Client: An asparagine on a target helix sits between both chains of my antibody Fv. The target is tyrosyl-tRNA synthetase cluster 1 from Catellicoccus marimammalium: MFKGEVEKLSKEEIDDVFAHEDHVSISNSLVNIVDLLVNTGIEPSKRQAREDIENGAIYINGRRNTDVNSVINPNDNYDGEYLIIRKGKKKYYIAKIIK

My starting design is: VH: QVQLQESGAELVRPGASVKLSCKASGYTFTKFYMNWVKQRPGQGLEWIGNINPDDGDTNYNQKFKDKATLTVDKSSNTAYIQLSSPTSEDSAVYYCTRPGFGNTYWGQGTTLTVSA VL: DIQLTQSPALMSASPGEKVTMTCSASSSVTLLYWYQQKPRSSPKPWIYLGSLLTSGVPARFSGSGSGTSYSLTISSMEAEDAATYYCQQLDDLPFTFGGGTKLELK

The predicted pose of the binder on its target:
Amino acid sequence: MFKGEVEKLSKEEIDDVFAHEDHVSISNSLVNIVDLLVNTGIEPSKRQAREDIENGAIYINGRRNTDVNSVINPNDNYDGEYLIIRKGKKKYYIAKIIK
Amino acid sequence: QVQLQESGAELVRPGASVKLSCKASGYTFTKFYMNWVKQRPGQGLEWIGNINPDDGDTNYNQKFKDKATLTVDKSSNTAYIQLSSPTSEDSAVYYCTRPGFGNTYWGQGTTLTVSA
Amino acid sequence: DIQLTQSPALMSASPGEKVTMTCSASSSVTLLYWYQQKPRSSPKPWIYLGSLLTSGVPARFSGSGSGTSYSLTISSMEAEDAATYYCQQLDDLPFTFGGGTKLELK
């Protein structure tokens, strides 16, 4: 399980580090962070997603995100190919962007 | 490839507890919530609840809280739904589902028939 | 509970016709899904977040709407589109479904 600073990795390094992690596929459209977490099955409901975000348990591309109103642009990192989500200390999710 | 394989059709007498299964493959079972959905013949779909396979935490539709019990067995990657004191109203197809962001995964469904 | 009301309950269309069906929510939702279901099959994801097509869904399908009013449109009906369509919301527990719109080939 990778525990380093994800935001410093190149796309090629992401491919290598997370080659064996589960991938979810997401569109390249803008999406609210709460909607993202529920639609992927990472969170069981919007209520739980908001609690986990506000409690600082959610990281997007290695950065902690505590704003429940955040809009995620999949094209901002990794040439728009990946979105890396962490829940808590050890659960990593690789979202592969479908163009 | 994500697959959800449900147990075979069941025929039970009223009151005889029944347990249906959903075996997951192609992904890390403990990382995603599992949902259960009921569909009666000729009727719509009802969400029963979901379960976190990692720690067993559940959310139930209040309508089913005294009817359904959701559990998992992490060692076999299997989710279960147990129906207590079945009646004819429980005769339906039961689906397990896992969200996939636009490509939600569904089992093939298990038909439960509760006969007199 | 958020109630979803689908209209019409039953409709038919000839090949080439434009088809539109609706899903009305009792309160505002953003996580709105559409499913296609044919006899003896599980529901298939069709449209998510109100407007995004699931992979493999033909481009003649579109979804629109927001808040309490959503629509599924088929720009030109084909025989294979005959099915029952359900909407579902994931905004609030329990994750309720609409009653369905059965679309038949005329």

Consultant: That is Asn39, numbering sequentially along each chain. It meets heavy-chain Phe101 and light-chain Tyr33; residues I mention without a chain belong to the target. All structures and binding effects here come from computation rather than experiment. Each trial is compared with the parent, the best design so far.

Client: What happens to binding with heavy-chain Asn50 to Pro and Pro99 to Ile?

Consultant: It likely goes down, so the parent stays. Proline cannot make the hydrogen bond heavy-chain Asn50 gave the Pro44 backbone. Isoleucine still rests against Gly41, but heavy-chain Tyr33 loses its backbone bond there. Either loss could matter.

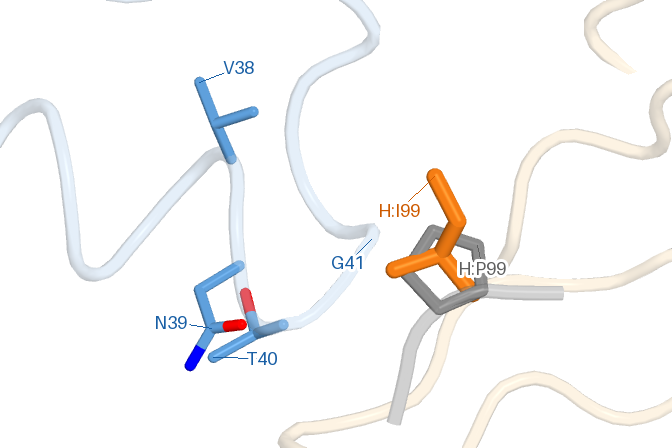
Heavy-chain Pro99 to Ile near Asn39, Thr40 and Gly41, with the old side chain gray, the new orange and target residues blue. Dashes in these pictures mark polar contacts in a single prediction; the description keeps to bonds found in a majority of the models.

Client: Are heavy-chain Phe101 to Trp and light-chain Leu90 to Arg, together, stronger, weaker or unchanged?

Consultant: Stronger, by prediction, and both enter the parent. Tryptophan keeps Ile26, Leu36 and Thr40 and adds Val24, while giving up Val31 and Asn39. Its broad ring may suit this largely nonpolar patch. Arginine only grazes Val38, where leucine nestled, and neither mutation earns the credit alone.

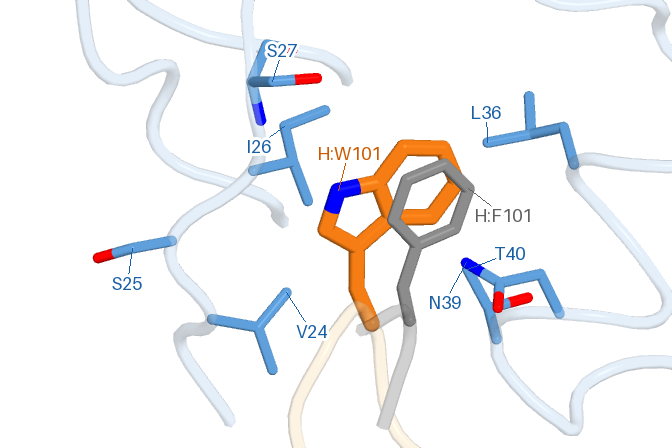
Heavy-chain Phe101 to Trp beside Val24, Ile26, Leu36 and Thr40.

Client: With heavy-chain Asn52 to Pro and light-chain Leu49 to Asn, does binding retain, exceed or fall short of the parent's?

Consultant: It is predicted to fall far short, so both are dropped. The new asparagine hydrogen-bonds to Asn39, which leucine lay against. Proline loses a faint touch on Lys91, and heavy-chain Lys31 loses its Glu21 salt bridge. These changes hardly explain so large a drop.

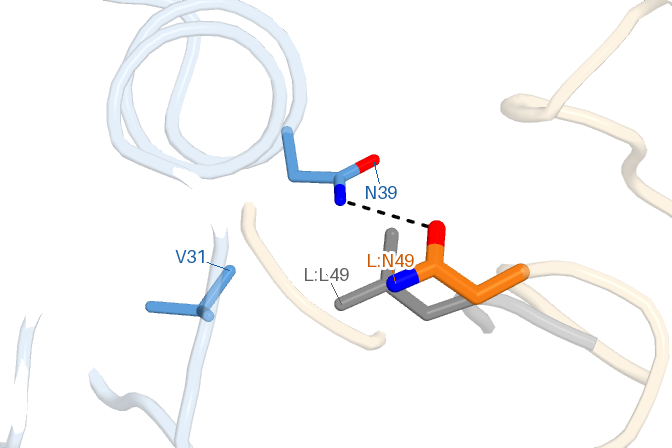
Light-chain Leu49 to Asn near Val31 and Asn39.

Client: Does it bind better with heavy-chain Lys31 to Met and Trp101 to His?

Consultant: No, predicted binding is about the same, and the parent stands. Methionine gives up salt bridges to Glu21 and Asp22 but stays against Tyr93. Histidine keeps Ile26 and Thr40 and hydrogen-bonds to Asn39 and the Ser27 backbone, suggesting this patch also accepts a polar ring.

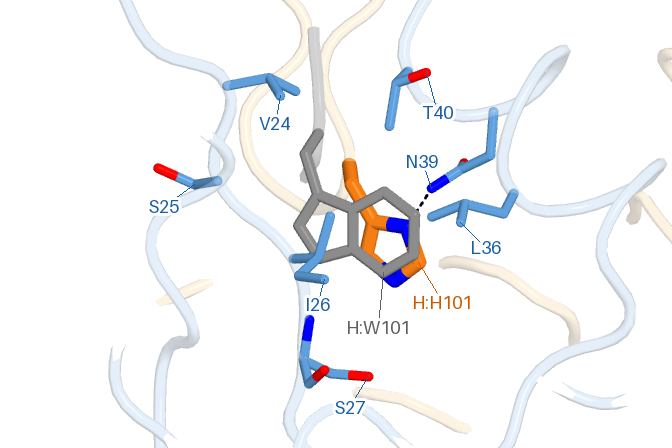
Heavy-chain Trp101 to His near Ile26, Ser27, Asn39 and Thr40.

Client: Do heavy-chain Gly100 to Ala and Thr104 to Asp leave affinity intact?

Consultant: Predicted affinity actually increases, and both are kept. Alanine, like glycine, only skims Asn39 and Thr40, and position 104 has no lasting target contact either way. Heavy-chain Arg98, however, gains a salt bridge to Asp22. The mutations may act indirectly, by shaping their loop, CDR-H3.

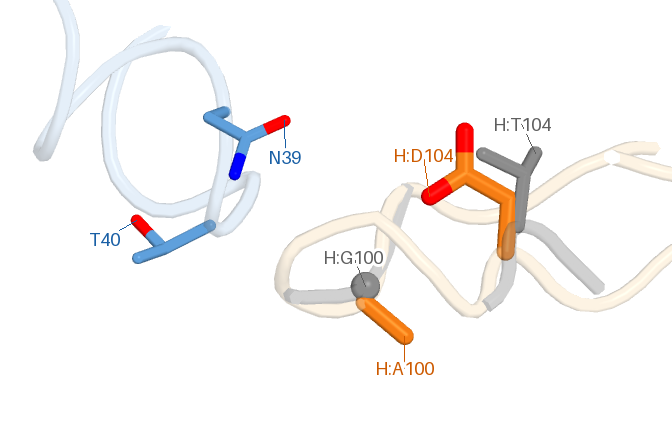
Heavy-chain Gly100 to Ala and Thr104 to Asp, shown with Asn39 and Thr40.

Client: What do heavy-chain Tyr27 to Val and light-chain Phe95 to Leu mean for target engagement?

Consultant: Probably stronger engagement, making this the new parent. Valine touches Asp22 as tyrosine did, and leucine remains marginal at Pro44. Heavy-chain Phe32 gains Asp22, His23 and Val24, although heavy-chain Asn50 and Asp54 lose polar links. Smaller side chains may let the interface settle differently.

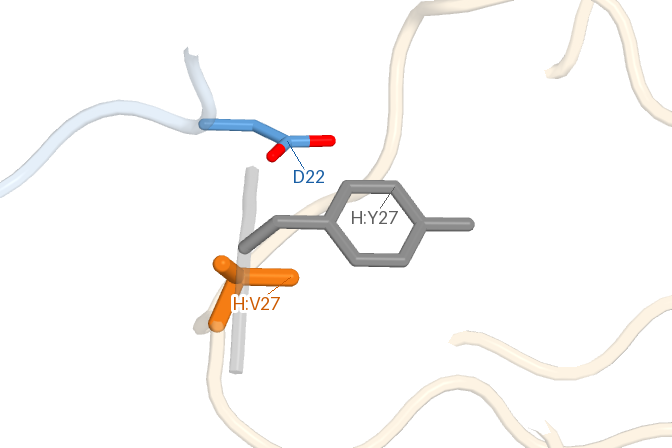
Heavy-chain Tyr27 to Val beside Asp22, with the old binder laid onto the new pose.

Client: What happens with heavy-chain Val27 to Tyr and Ala100 to Gly?

Consultant: Binding likely goes down, so valine and alanine stay. Tyrosine still meets Asp22, while glycine loses light touches on Val24 and Ser25. Heavy-chain Phe32 leaves His23 and Ile42, and heavy-chain Tyr33 loses its Gly41 bond, which may outweigh new hydrogen bonds from heavy-chain Thr28 to Asp22.

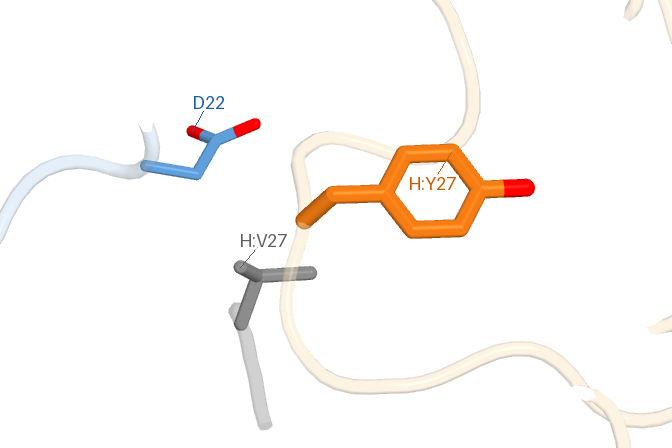
Heavy-chain Val27 to Tyr beside Asp22.

Client: How would you classify heavy-chain Asp55 to Phe with Arg98 to Thr?

Consultant: As a weaker predicted binder, so neither is kept. Phenylalanine lies against Lys91 but cannot replace aspartate's salt bridge. Threonine loses arginine's links to Asp22 and the His23 backbone. Removing two charge pairs plausibly explains it.

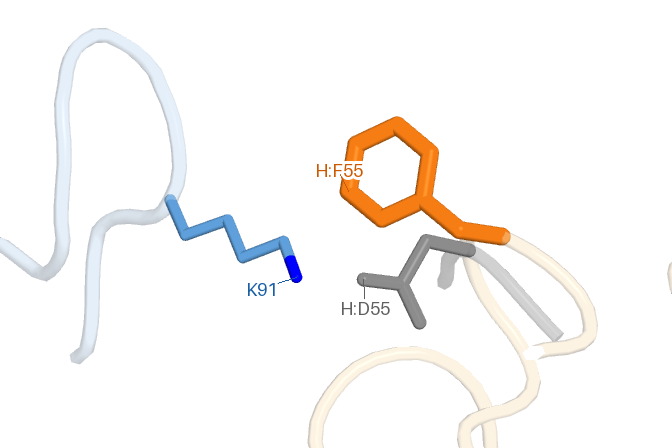
Heavy-chain Asp55 to Phe beside Lys91.

Client: How does heavy-chain Val27 to Tyr with light-chain Arg90 to Leu compare with the parent?

Consultant: It is expected to fall far short, and the parent remains. Leucine preserves arginine's Val38 contact and backbone bond with Lys46, so contacts there explain little. Tyrosine only brushes Asp22, and heavy-chain Phe32 again leaves His23 and Ile42. That repetition casts suspicion on tyrosine without isolating it.

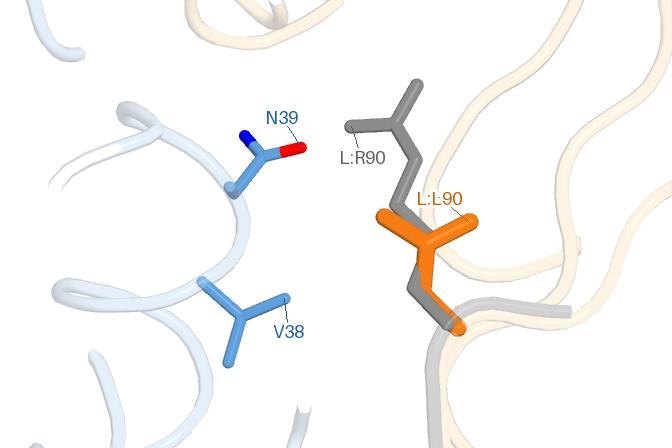
Light-chain Arg90 to Leu near Val38 and Asn39.

Client: Is binding better with heavy-chain Thr30 to His and Tyr33 to Leu?

Consultant: No, it is modelled as about the same, and neither is adopted. Histidine is as peripheral to Asp22 as threonine. Leucine loses Ile42 but keeps Glu43, Pro44 and the Gly41 backbone bond, so an aromatic ring seems optional here.

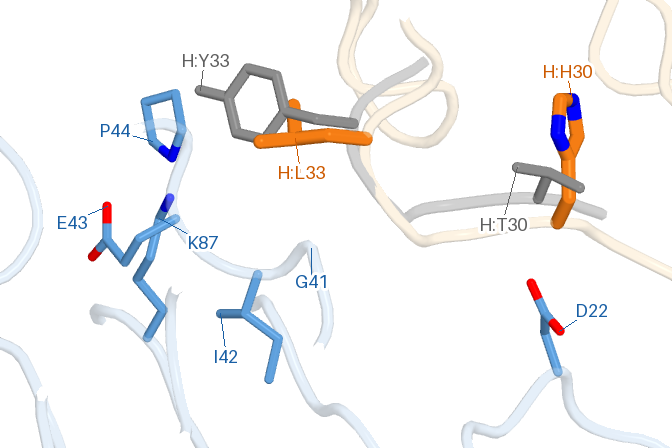
Heavy-chain Tyr33 to Leu and Thr30 to His, shown with Asp22 and the Gly41 to Pro44 loop.

Client: Does affinity survive heavy-chain Asn50 to Glu and Arg98 to Asn?

Consultant: No, predicted affinity drops sharply, and both are discarded. The complex cannot be placed reliably, so its new contacts are unknown. Asparagine at 50 only grazed Pro44, whereas arginine held Asp22 and His23; losing that charge is one plausible cause.

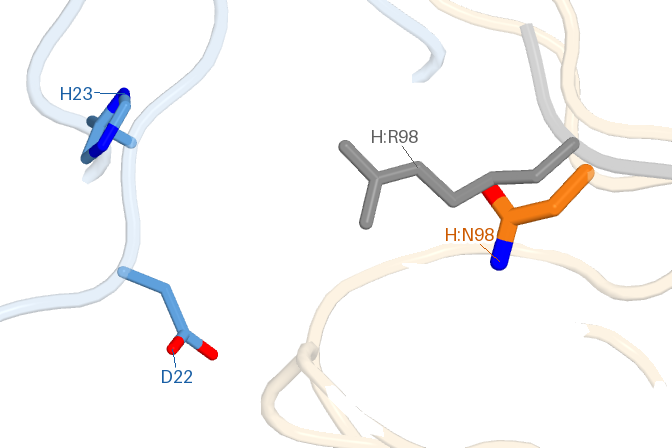
Heavy-chain Arg98 to Asn, shown with Asp22 and His23.

Client: What follows for engagement from heavy-chain Thr28 to Leu and Thr30 to Lys?

Consultant: Probably no change, so the parent holds. Leucine forfeits threonine's hydrogen bond to the His20 backbone. Lysine turns a glancing Asp22 contact into a closer one, bonding through its own backbone. The two may offset each other.

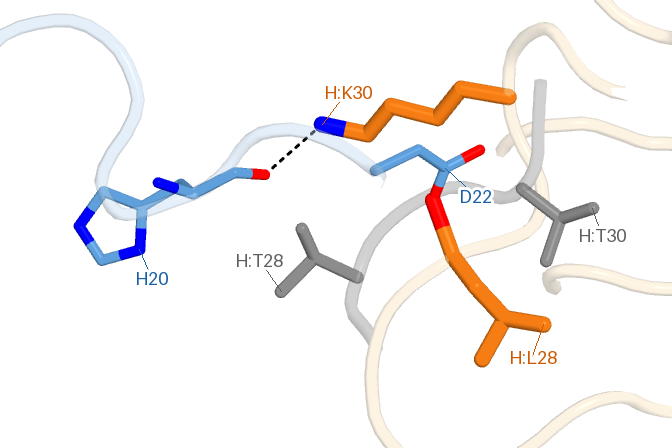
Heavy-chain Thr28 to Leu and Thr30 to Lys near His20 and Asp22, with the old binder laid onto the new pose.

Client: What happens with heavy-chain Asn50 to Tyr and light-chain Leu31 to Arg?

Consultant: Binding likely goes down, and neither carries forward. Tyrosine makes fuller contact with Pro44, and arginine forms a salt bridge with Asp35. But leucine's contacts with Val38 and Lys46 vanish, so the new charge pair may not repay the lost nonpolar fit.

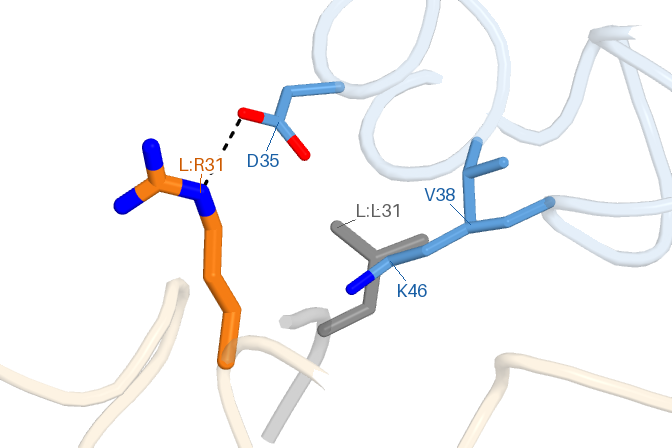
Light-chain Leu31 to Arg near Asp35, Val38 and Lys46.

Client: Stronger, weaker or unchanged with heavy-chain Phe29 to Tyr and Phe32 to Trp?

Consultant: Unchanged in the prediction, so the parent stays. Position 29 remains at the fringe of Asp22. Tryptophan keeps phenylalanine's contacts and hydrogen-bonds to the Thr40 backbone, but neighbouring heavy-chain Tyr33 loses Gly41, Ile42 and Glu43, perhaps cancelling the gain.

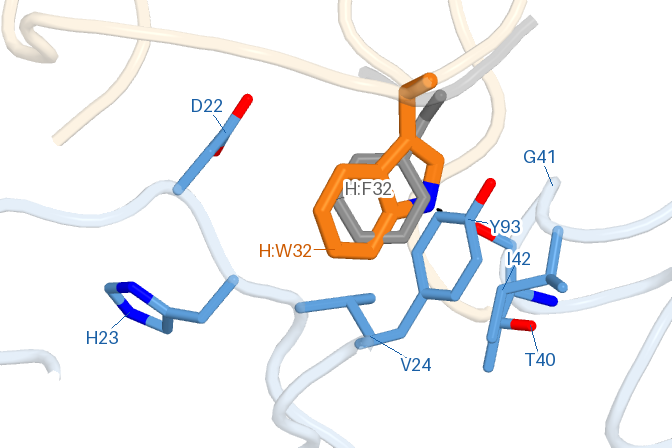
Heavy-chain Phe32 to Trp among Asp22, His23, Val24, Thr40, Ile42 and Tyr93.

Client: Where do light-chain Tyr33 to Lys and Leu93 to Phe stand against the parent?

Consultant: Far short in predicted binding, so both are rejected. Tyrosine lay against Asn39 and hydrogen-bonded to it; lysine makes no stable contact. Phenylalanine keeps Ser45 and adds Pro44, so the lost tyrosine is the likelier cause.

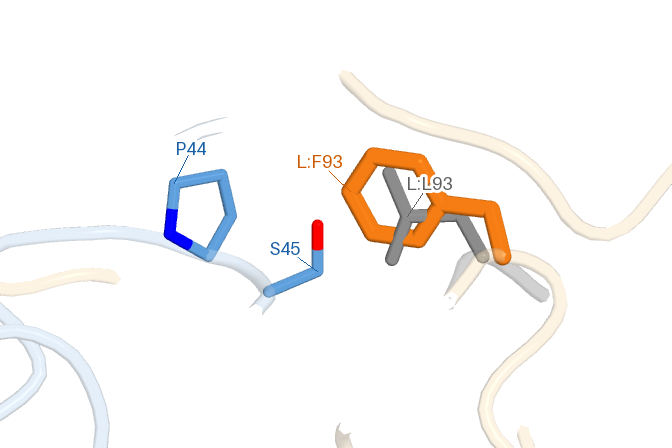
Light-chain Leu93 to Phe beside Pro44 and Ser45.

Client: Does it bind better with heavy-chain Tyr33 to Val and light-chain Asp92 to Glu?

Consultant: No, worse by prediction, and the parent stays. Valine loses the Gly41 bond and the Ile42 to Pro44 stretch; it may lack the reach of tyrosine or leucine. Glutamate loses aspartate's salt bridge to Arg47 despite having the same charge, suggesting that length matters.

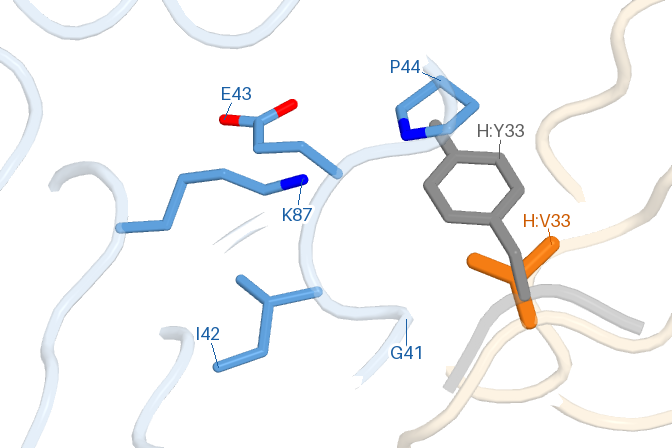
Heavy-chain Tyr33 to Val beside the Gly41 to Pro44 loop.

Client: Which design comes out best?

Consultant: The one from the sixth trial, predicted to bind far better than the start, with a confidently modelled interface. It carries heavy-chain Val27, Ala100, Trp101 and Asp104, and light-chain Arg90 and Leu95: VH: QVQLQESGAELVRPGASVKLSCKASGVTFTKFYMNWVKQRPGQGLEWIGNINPDDGDTNYNQKFKDKATLTVDKSSNTAYIQLSSPTSEDSAVYYCTRPAWGNDYWGQGTTLTVSA VL: DIQLTQSPALMSASPGEKVTMTCSASSSVTLLYWYQQKPRSSPKPWIYLGSLLTSGVPARFSGSGSGTSYSLTISSMEAEDAATYYCQQRDDLPLTFGGGTKLELK

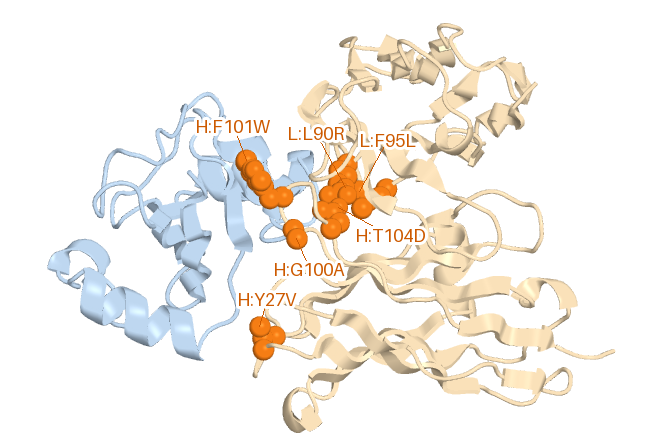
The final complex, with the target pale blue, the binder pale orange and side chains that differ from the start as orange spheres.

Client: So what does this target want from a binder?

Consultant: The predictions favor a ring at heavy-chain 101 against Ile26 and Thr40, an aromatic at heavy-chain 32 between Val24 and Tyr93, and tyrosine or leucine at heavy-chain 33 along the Gly41 loop. On the light chain, they favor Tyr33 bonding to Asn39 and Leu31 against Val38. Around these sit charge pairs: heavy-chain Arg98 with Asp22, heavy-chain Asp55 with Lys91, and light-chain Asp91 and Asp92 with Lys46 and Arg47.

Mutations came in pairs, so individual blame is tentative. Still, the predictions argue against replacing heavy-chain Arg98 or light-chain Tyr33, restoring tyrosine at heavy-chain 27, or trading a nonpolar fit for a lone salt bridge.